Scientist: What surface does this antibody Fv cover on its target, a plasmid stabilization system protein? Numbering runs sequentially along each chain, not by an antibody scheme.

Target: MQKGMLFLIPYGVMAVNDFKERYTKDFLKDLKKIKSDFSLQERLKSKIQEILKNPYHYKSLRNVLKNRRRTHISSFVLIFEVIDSEGVVAFHVFKHHDEVY

Starting design: VH: QVQLQESGPGLVKPSETLSVTCTVSGGSISSSIYSWGWIRQPPGKGLEWIGSIYYDESTDYNPSLKSRVTISVDTSKNQFSLKLSSVTAADTAVYYCARGFKTLDLKFPLNFFQTFDHWGQGTLVTVSS VL: DIQMTQSPSTLSASVGDSVTITCRASQSISSNLAWYQQKPGKAPKLLIYKASSLQSGVPSRFSGSGSGTEFTLTISSLQPDDFATYYCQQWSDGVITFGQGTKLEIK

Structure prediction before any mutation:
Amino acid sequence: MQKGMLFLIPYGVMAVNDFKERYTKDFLKDLKKIKSDFSLQERLKSKIQEILKNPYHYKSLRNVLKNRRRTHISSFVLIFEVIDSEGVVAFHVFKHHDEVY
Amino acid sequence: QVQLQESGPGLVKPSETLSVTCTVSGGSISSSIYSWGWIRQPPGKGLEWIGSIYYDESTDYNPSLKSRVTISVDTSKNQFSLKLSSVTAADTAVYYCARGFKTLDLKFPLNFFQTFDHWGQGTLVTVSS
Amino acid sequence: DIQMTQSPSTLSASVGDSVTITCRASQSISSNLAWYQQKPGKAPKLLIYKASSLQSGVPSRFSGSGSGTEFTLTISSLQPDDFATYYCQQWSDGVITFGQGTKLEIK
């Protein structure tokens, strides 16, 4: 696996650590619930793009979910996981905070 | 690297059940971001998707085959299997297993689709008397 | 059901040429299209997904474009390894459908 071999890329060279997005089945179910809310969808799209650029910016969850990270959009919680070995960010949850806890 | 390998008998009699198993190595079948699919290709012809299964045993089947198809997963063996009942000569094909992933078209409305990024080498199953 | 039609069915070209293969959907599929390469006796290999996203490890001489009903795969500066059969694939209404294939042969 060649992940991380580019630690020494000089400034001004295009980054080669772009993560690919992947989605769980549960995440797809979550998105069906918001299919009529175009404003929320646009904000989610922007947040996903931001996460893919720097997923490590976000804090890890604790305990059994320590490989997952979260952020929020309004009252919704977005939970994702960085899978370095595959160069992937896996999106797990997008739900109103009352439904997550 | 994930690797997929099909196994099963190469010859099946008409009206019987075709059975093929895919063994996954170098990765976990229990992954929540991947699906596990069966695709077939009759000799000299194109590709036909049969169905896909997730680690939680939920399935999607090709409507034209759905009445005859069962796909199952065995997480303890890291395997998934295809059974196709009541076969005829038209079911003679190379059977592939493949790992699928879903992507999101980030244009709205939000739109998902599935593609297959890793394939087994395929196994020929012939339906013959 | 959505039908996928590829053209041409067969294409002859020389090493170094650039070629374009077309896939047409009977209905709009947005950008939900993938391209695969298949060599004789081998499994298909994913080249492009989401109409234009290059799969990891695929040479940049492969490119995809299109949306709606018409999609293209372009291979610039053909290499000997590129002579194969190419399939497009869509997903819509819970169904995956492949095009009938385009065979790219060496001239």

Colleague: It covers a helical face with exposed leucines among lysines, and neighbouring strands rich in charged residues. VH makes most of the contacts. All structures here are computed models, and every binding outcome is a prediction drawn from them, not a measurement. Each round is compared with the template, the best design so far.

Scientist: Does L to H at VH position 104 improve complementarity with the target?

Colleague: No, predicted binding worsens. This CDR-H3 leucine rests against target Y23 and L31, while histidine keeps only Y23. A polar ring probably suits that greasy patch less well. VH Y34 also loses target E86, and gains elsewhere, including a salt bridge to target K25, do not compensate.

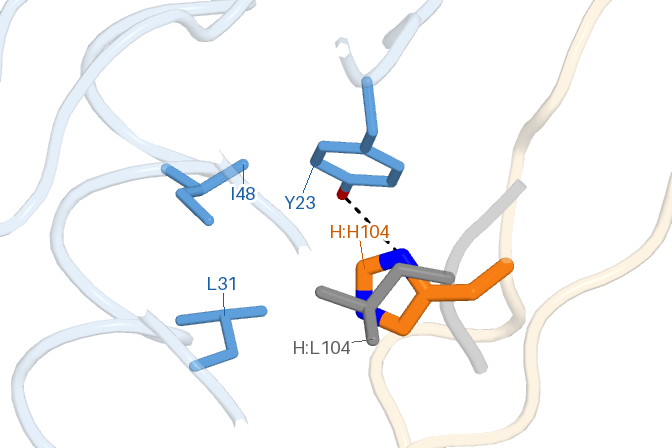
L to H at VH 104 near target Y23, L31 and I48, with the old side chain gray, the new one orange and target residues blue. Here and below, any dashes link polar atoms that lie close in one sampled model; a bond that most other predictions lack is treated as absent in the text.

Scientist: Suppose someone swaps in Y to S at VH position 34 and F to D at VH position 112. Is that an upgrade?

Colleague: No, a predicted downgrade. In CDR-H1, serine gives up tyrosine's hydrogen bond and packing with target E86. In CDR-H3, aspartate keeps target L28 but loses L31, and puts a charge against a hydrophobic surface. Either replacement could be responsible.

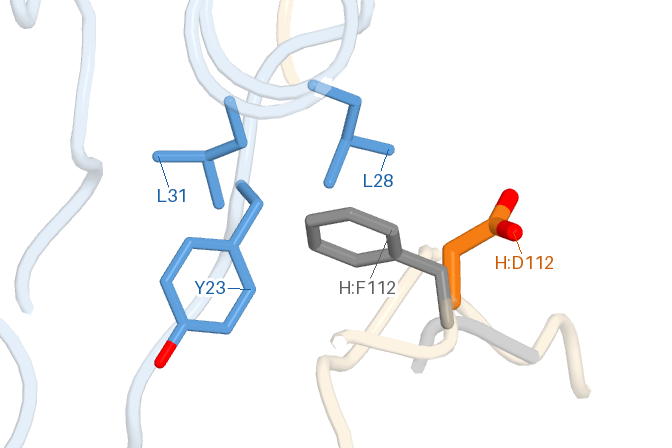
F to D at VH 112, with target Y23, L28 and L31.

Scientist: Does Y to S at VH position 34, with F to K at VH position 108, make the binder stick better?

Colleague: No, modelled binding is worse. Serine again loses target E86. Position 108 trades packing against target E42 for a backbone hydrogen bond with K45. The recurring serine is a suspect, though it is not tested alone.

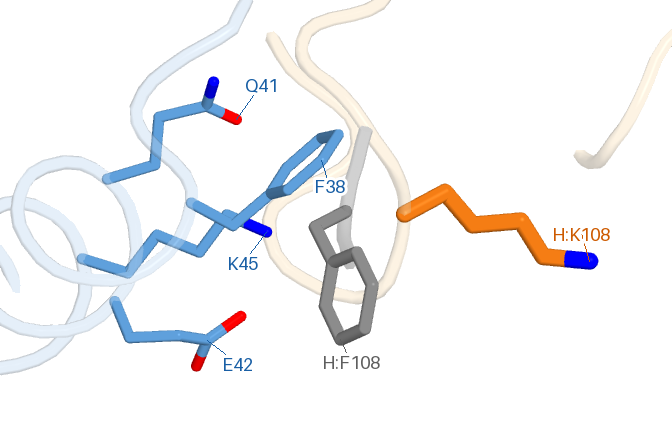
F to K at VH 108, with target F38, Q41, E42 and K45.

Scientist: Do I to V at VH position 33 and Q to E at VL position 55 improve the fit?

Colleague: Yes, predicted binding improves, and both enter the template. Valine keeps target R22 and A90 and adds Y23 and T24, so the smaller side chain may let CDR-H1 settle closer. Salt bridges form from VH D56 to target K25 and from VH D117 to target R22. VL Q55 only grazes target K20, and the glutamate has no stable contact in this model, so its share is unclear.

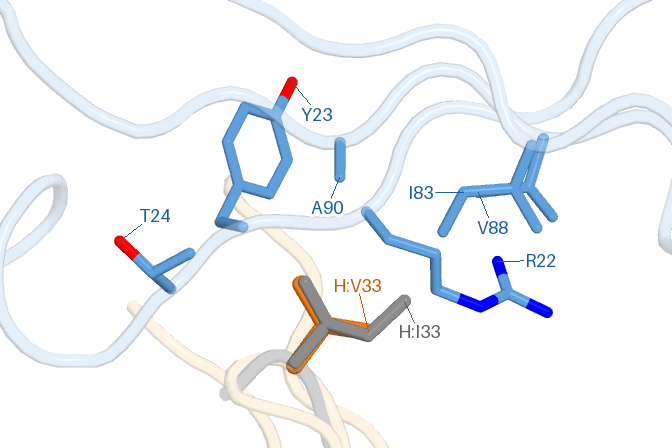
I to V at VH 33, with target R22, Y23, T24 and A90.

Scientist: Would F to I at VH position 101 plus L to Q at VH position 110 be an upgrade?

Colleague: No, a computed downgrade. Isoleucine still lies against target R22, but glutamine leaves target L31 and Q41 for K35. VH R99 also ends up near the like charge of target R22. Lost hydrophobic packing and repulsion may both contribute.

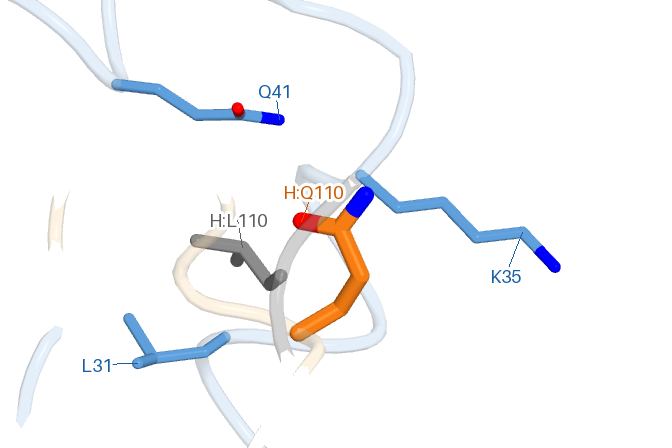
L to Q at VH 110, with target L31, K35 and Q41.

Scientist: Does Y to W at VH position 34 tighten binding?

Colleague: Yes, it improves predicted binding and is carried forward. Tryptophan lies against target E86 without tyrosine's hydrogen bond, so that bond appears dispensable. The larger ring may reseat the nearby loops: VH K102 gains a backbone-to-backbone hydrogen bond with target Y23, and VH T103 bonds to target E21. VH V33 trades target R22 for I83, while VH D117 loses its salt bridge.

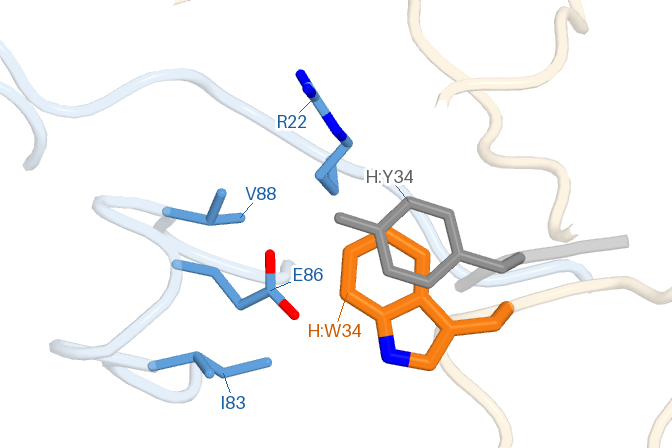
Y to W at VH 34, with target R22, I83, E86 and V88.

Scientist: Do F to M at VH position 101 and F to V at VH position 112 improve complementarity?

Colleague: No, modelled binding worsens. The new residues still touch target R22 and L28, respectively, but VH T103 loses its hydrogen bond to target E21. Removing both rings may thin the packing, although the contacts explain little here.

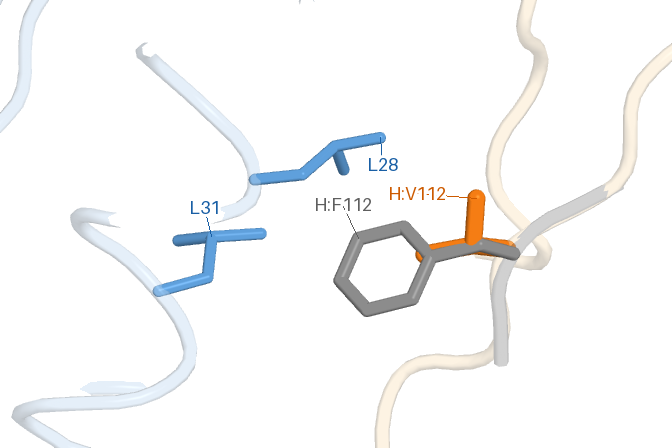
F to V at VH 112, with target L28 and L31.

Scientist: Suppose the replacements are T to I at VH position 103 and F to L at VH position 108. An upgrade?

Colleague: No, the prediction is more of a wash, so the template stays. Isoleucine lacks threonine's hydroxyl and merely leans on target E21 instead of hydrogen bonding to it. Leucine reaches target Q41 and E42, where the template's phenylalanine has no lasting contact, and VH L106 gains a backbone hydrogen bond with target K45. Gains and losses plausibly cancel.

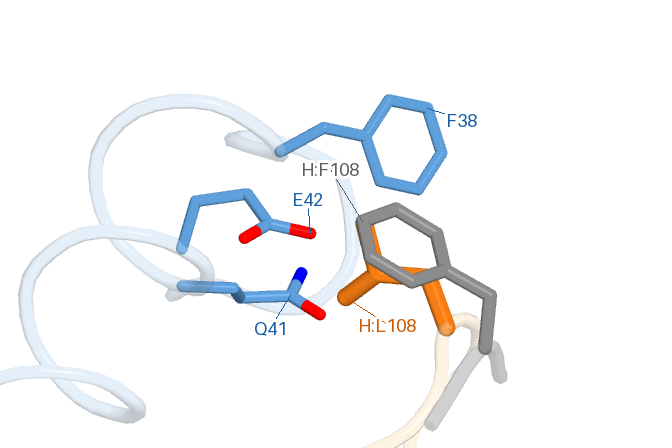
F to L at VH 108, with target F38, Q41 and E42.

Scientist: Do K to F at VH position 102 and T to N at VH position 115 make it stick better?

Colleague: Yes, computed binding improves, and both join the template. Phenylalanine preserves the backbone bond to target Y23 and the contact with L28, and adds K25, though VH T103 loses its bond to target E21. A ring can lie along a lysine's hydrocarbon stem without bringing another positive charge. Position 115 makes no steady contact either way, so 102 is the likelier contributor, but this round cannot separate them.

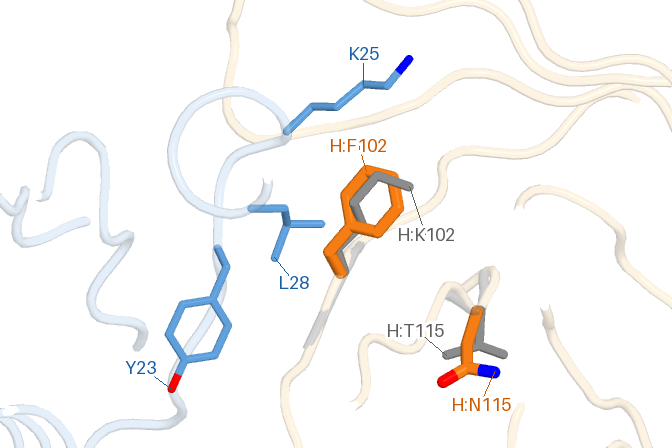
K to F at VH 102 and T to N at VH 115, with target Y23, K25 and L28.

Scientist: Do R to G at VH position 99 and L to V at VH position 106 improve the interface?

Colleague: No, predicted binding is far worse. Glycine removes the salt bridge to target E86. Leucine sits against target K45 and I48, whereas the shorter valine only brushes K45 and Q49. The binder shifts, and VH W34 also loses target E86. The pair probably loosens separate anchors at once.

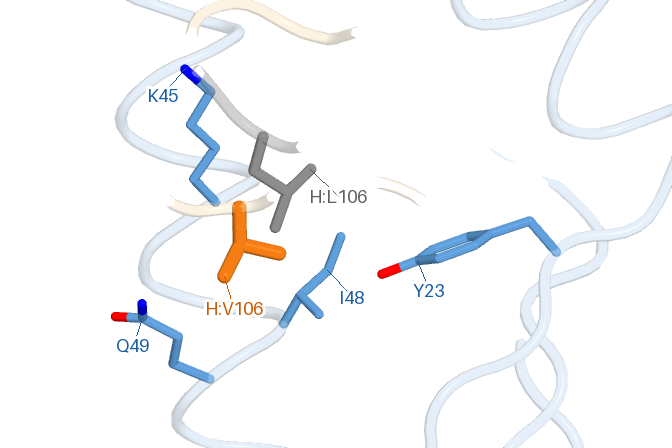
L to V at VH 106, with target Y23, K45, I48 and Q49.

Scientist: Would W to Y at VH position 34 with Y to W at VH position 55 be an upgrade?

Colleague: No, a large predicted downgrade. Tyrosine at 34 now scarcely reaches target E86. In CDR-H2, Y55 packs and hydrogen bonds with target D26, while tryptophan only skims K25 and D26. VH V33 loses target I83 too. These aromatics seem not to be interchangeable, perhaps because one site favors bulk and the other a hydroxyl.

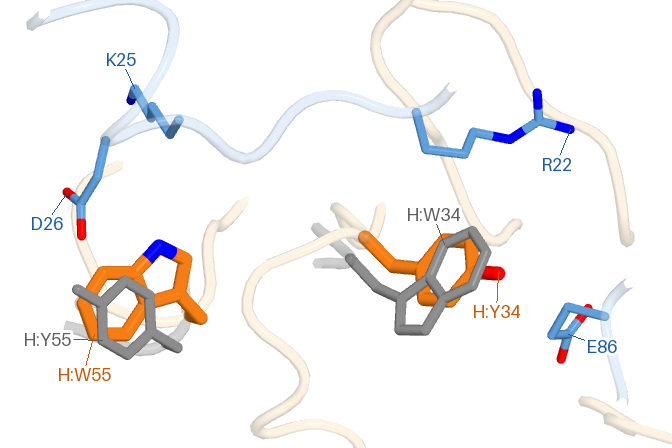
W to Y at VH 34 and Y to W at VH 55, with target R22, K25, D26 and E86.

Scientist: Do V to I at VH position 33 and F to Y at VH position 101 strengthen the hold?

Colleague: No, they make modelled binding worse. Isoleucine adds contact with target R22, which position 101 still touches. However, VH W34 and R99 both lose target E86, and VH F102 loses its backbone bond to target Y23. Crowding around target R22 may be the cause, and a new salt bridge from VH D60 to target K25 does not offset the losses.

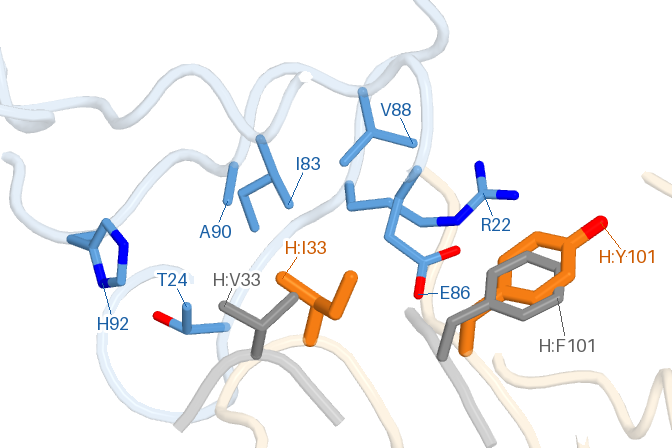
V to I at VH 33 and F to Y at VH 101, with target R22, I83, E86 and A90.

Scientist: Do S to G at VH position 31 and V to I at VH position 33 improve complementarity?

Colleague: No, computed binding worsens. Neither residue at 31 holds the target. Isoleucine keeps target A90 but exchanges I83 for R22. That fits a preference for valine, although glycine could also make CDR-H1 floppier.

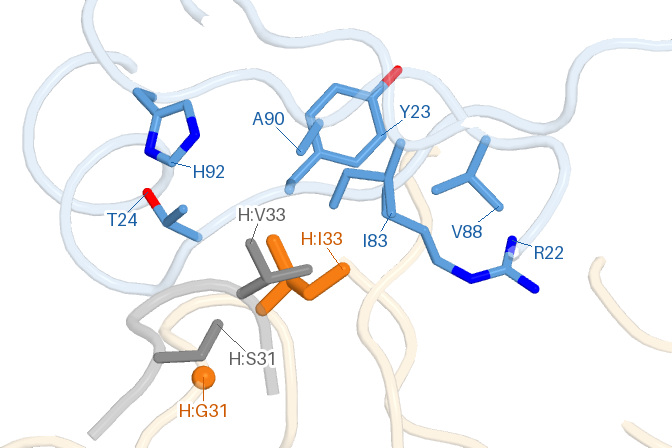
V to I at VH 33 and S to G at VH 31, with target R22, I83 and A90.

Scientist: Suppose someone swaps in K to D at VH position 107 and F to T at VH position 112. Is that an upgrade?

Colleague: Yes, a predicted upgrade, and both are kept. Lysine at 107 has no stable partner, whereas aspartate forms a salt bridge with target K45. Threonine retains target L28 but releases L31, and VH L110 moves from target L31 to K32. The new charge pairing is an appealing explanation, but threonine could be helping or merely tolerated.

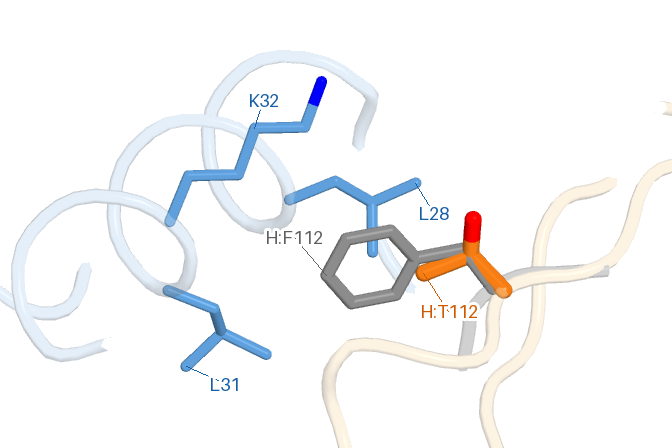
F to T at VH 112, with target L28, L31 and K32.

Scientist: Does F to Y at both VH positions 101 and 102 make the binder stick better?

Colleague: No, it makes predicted binding worse. The tyrosines keep the contacts with target R22, Y23 and L28, and VH Y102 adds target K25. VH L104 and L110 regain target L31, with L110 leaving K32. The contacts do not explain the decline, though partly burying hydroxyls may carry a cost.

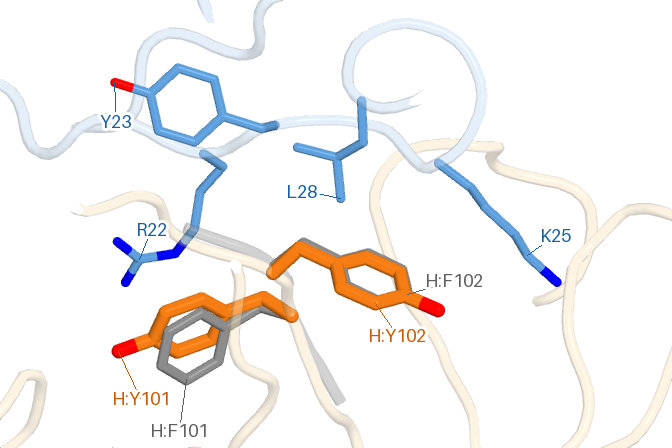
F to Y at VH 101 and 102, with target R22, Y23, K25 and L28.

Scientist: Which design is best overall?

Colleague: The one carrying VH V33, W34, F102, D107, T112 and N115, plus VL E55. It is predicted to bind far better than the start, and its interface is modelled with confidence.

Final design: VH: QVQLQESGPGLVKPSETLSVTCTVSGGSISSSVWSWGWIRQPPGKGLEWIGSIYYDESTDYNPSLKSRVTISVDTSKNQFSLKLSSVTAADTAVYYCARGFFTLDLDFPLNTFQNFDHWGQGTLVTVSS VL: DIQMTQSPSTLSASVGDSVTITCRASQSISSNLAWYQQKPGKAPKLLIYKASSLESGVPSRFSGSGSGTEFTLTISSLQPDDFATYYCQQWSDGVITFGQGTKLEIK

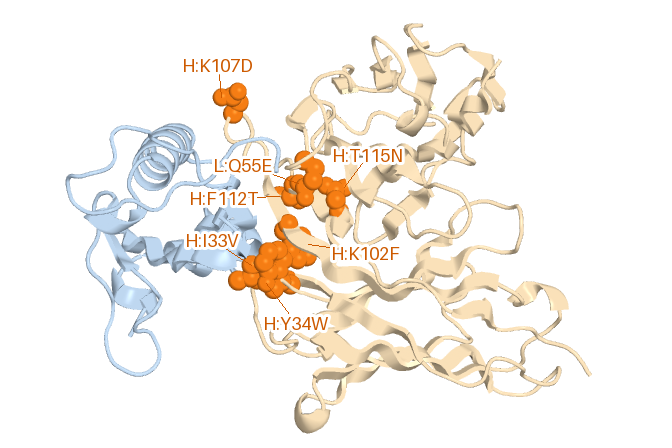
The final complex, with the target pale blue, the binder pale orange and side chains that differ from the start as orange spheres.

Scientist: So what does this target want from a binder?

Colleague: The predictions favor hydrophobic packing flanked by matched charges. In the final model, VH R99 pairs with target E86, VH D107 with target K45, and VL K50 and E55 with target E21 and K20. In VH, they favor a small valine at 33 against target I83 and A90, tryptophan at 34 against target E86, and tyrosine at 55 bonded to target D26. Along CDR-H3, they favor phenylalanines at 101 and 102 over target R22 and L28, a backbone bond to target Y23, and leucines at 104, 106 and 110. VH 112 need not be aromatic.

They disfavor histidine at VH 104. More tentatively, since these replacements come in pairs, they also argue against isoleucine at VH 33, serine at 34, tryptophan at 55, removing R99, replacing F101, shortening L106 or making 110 polar.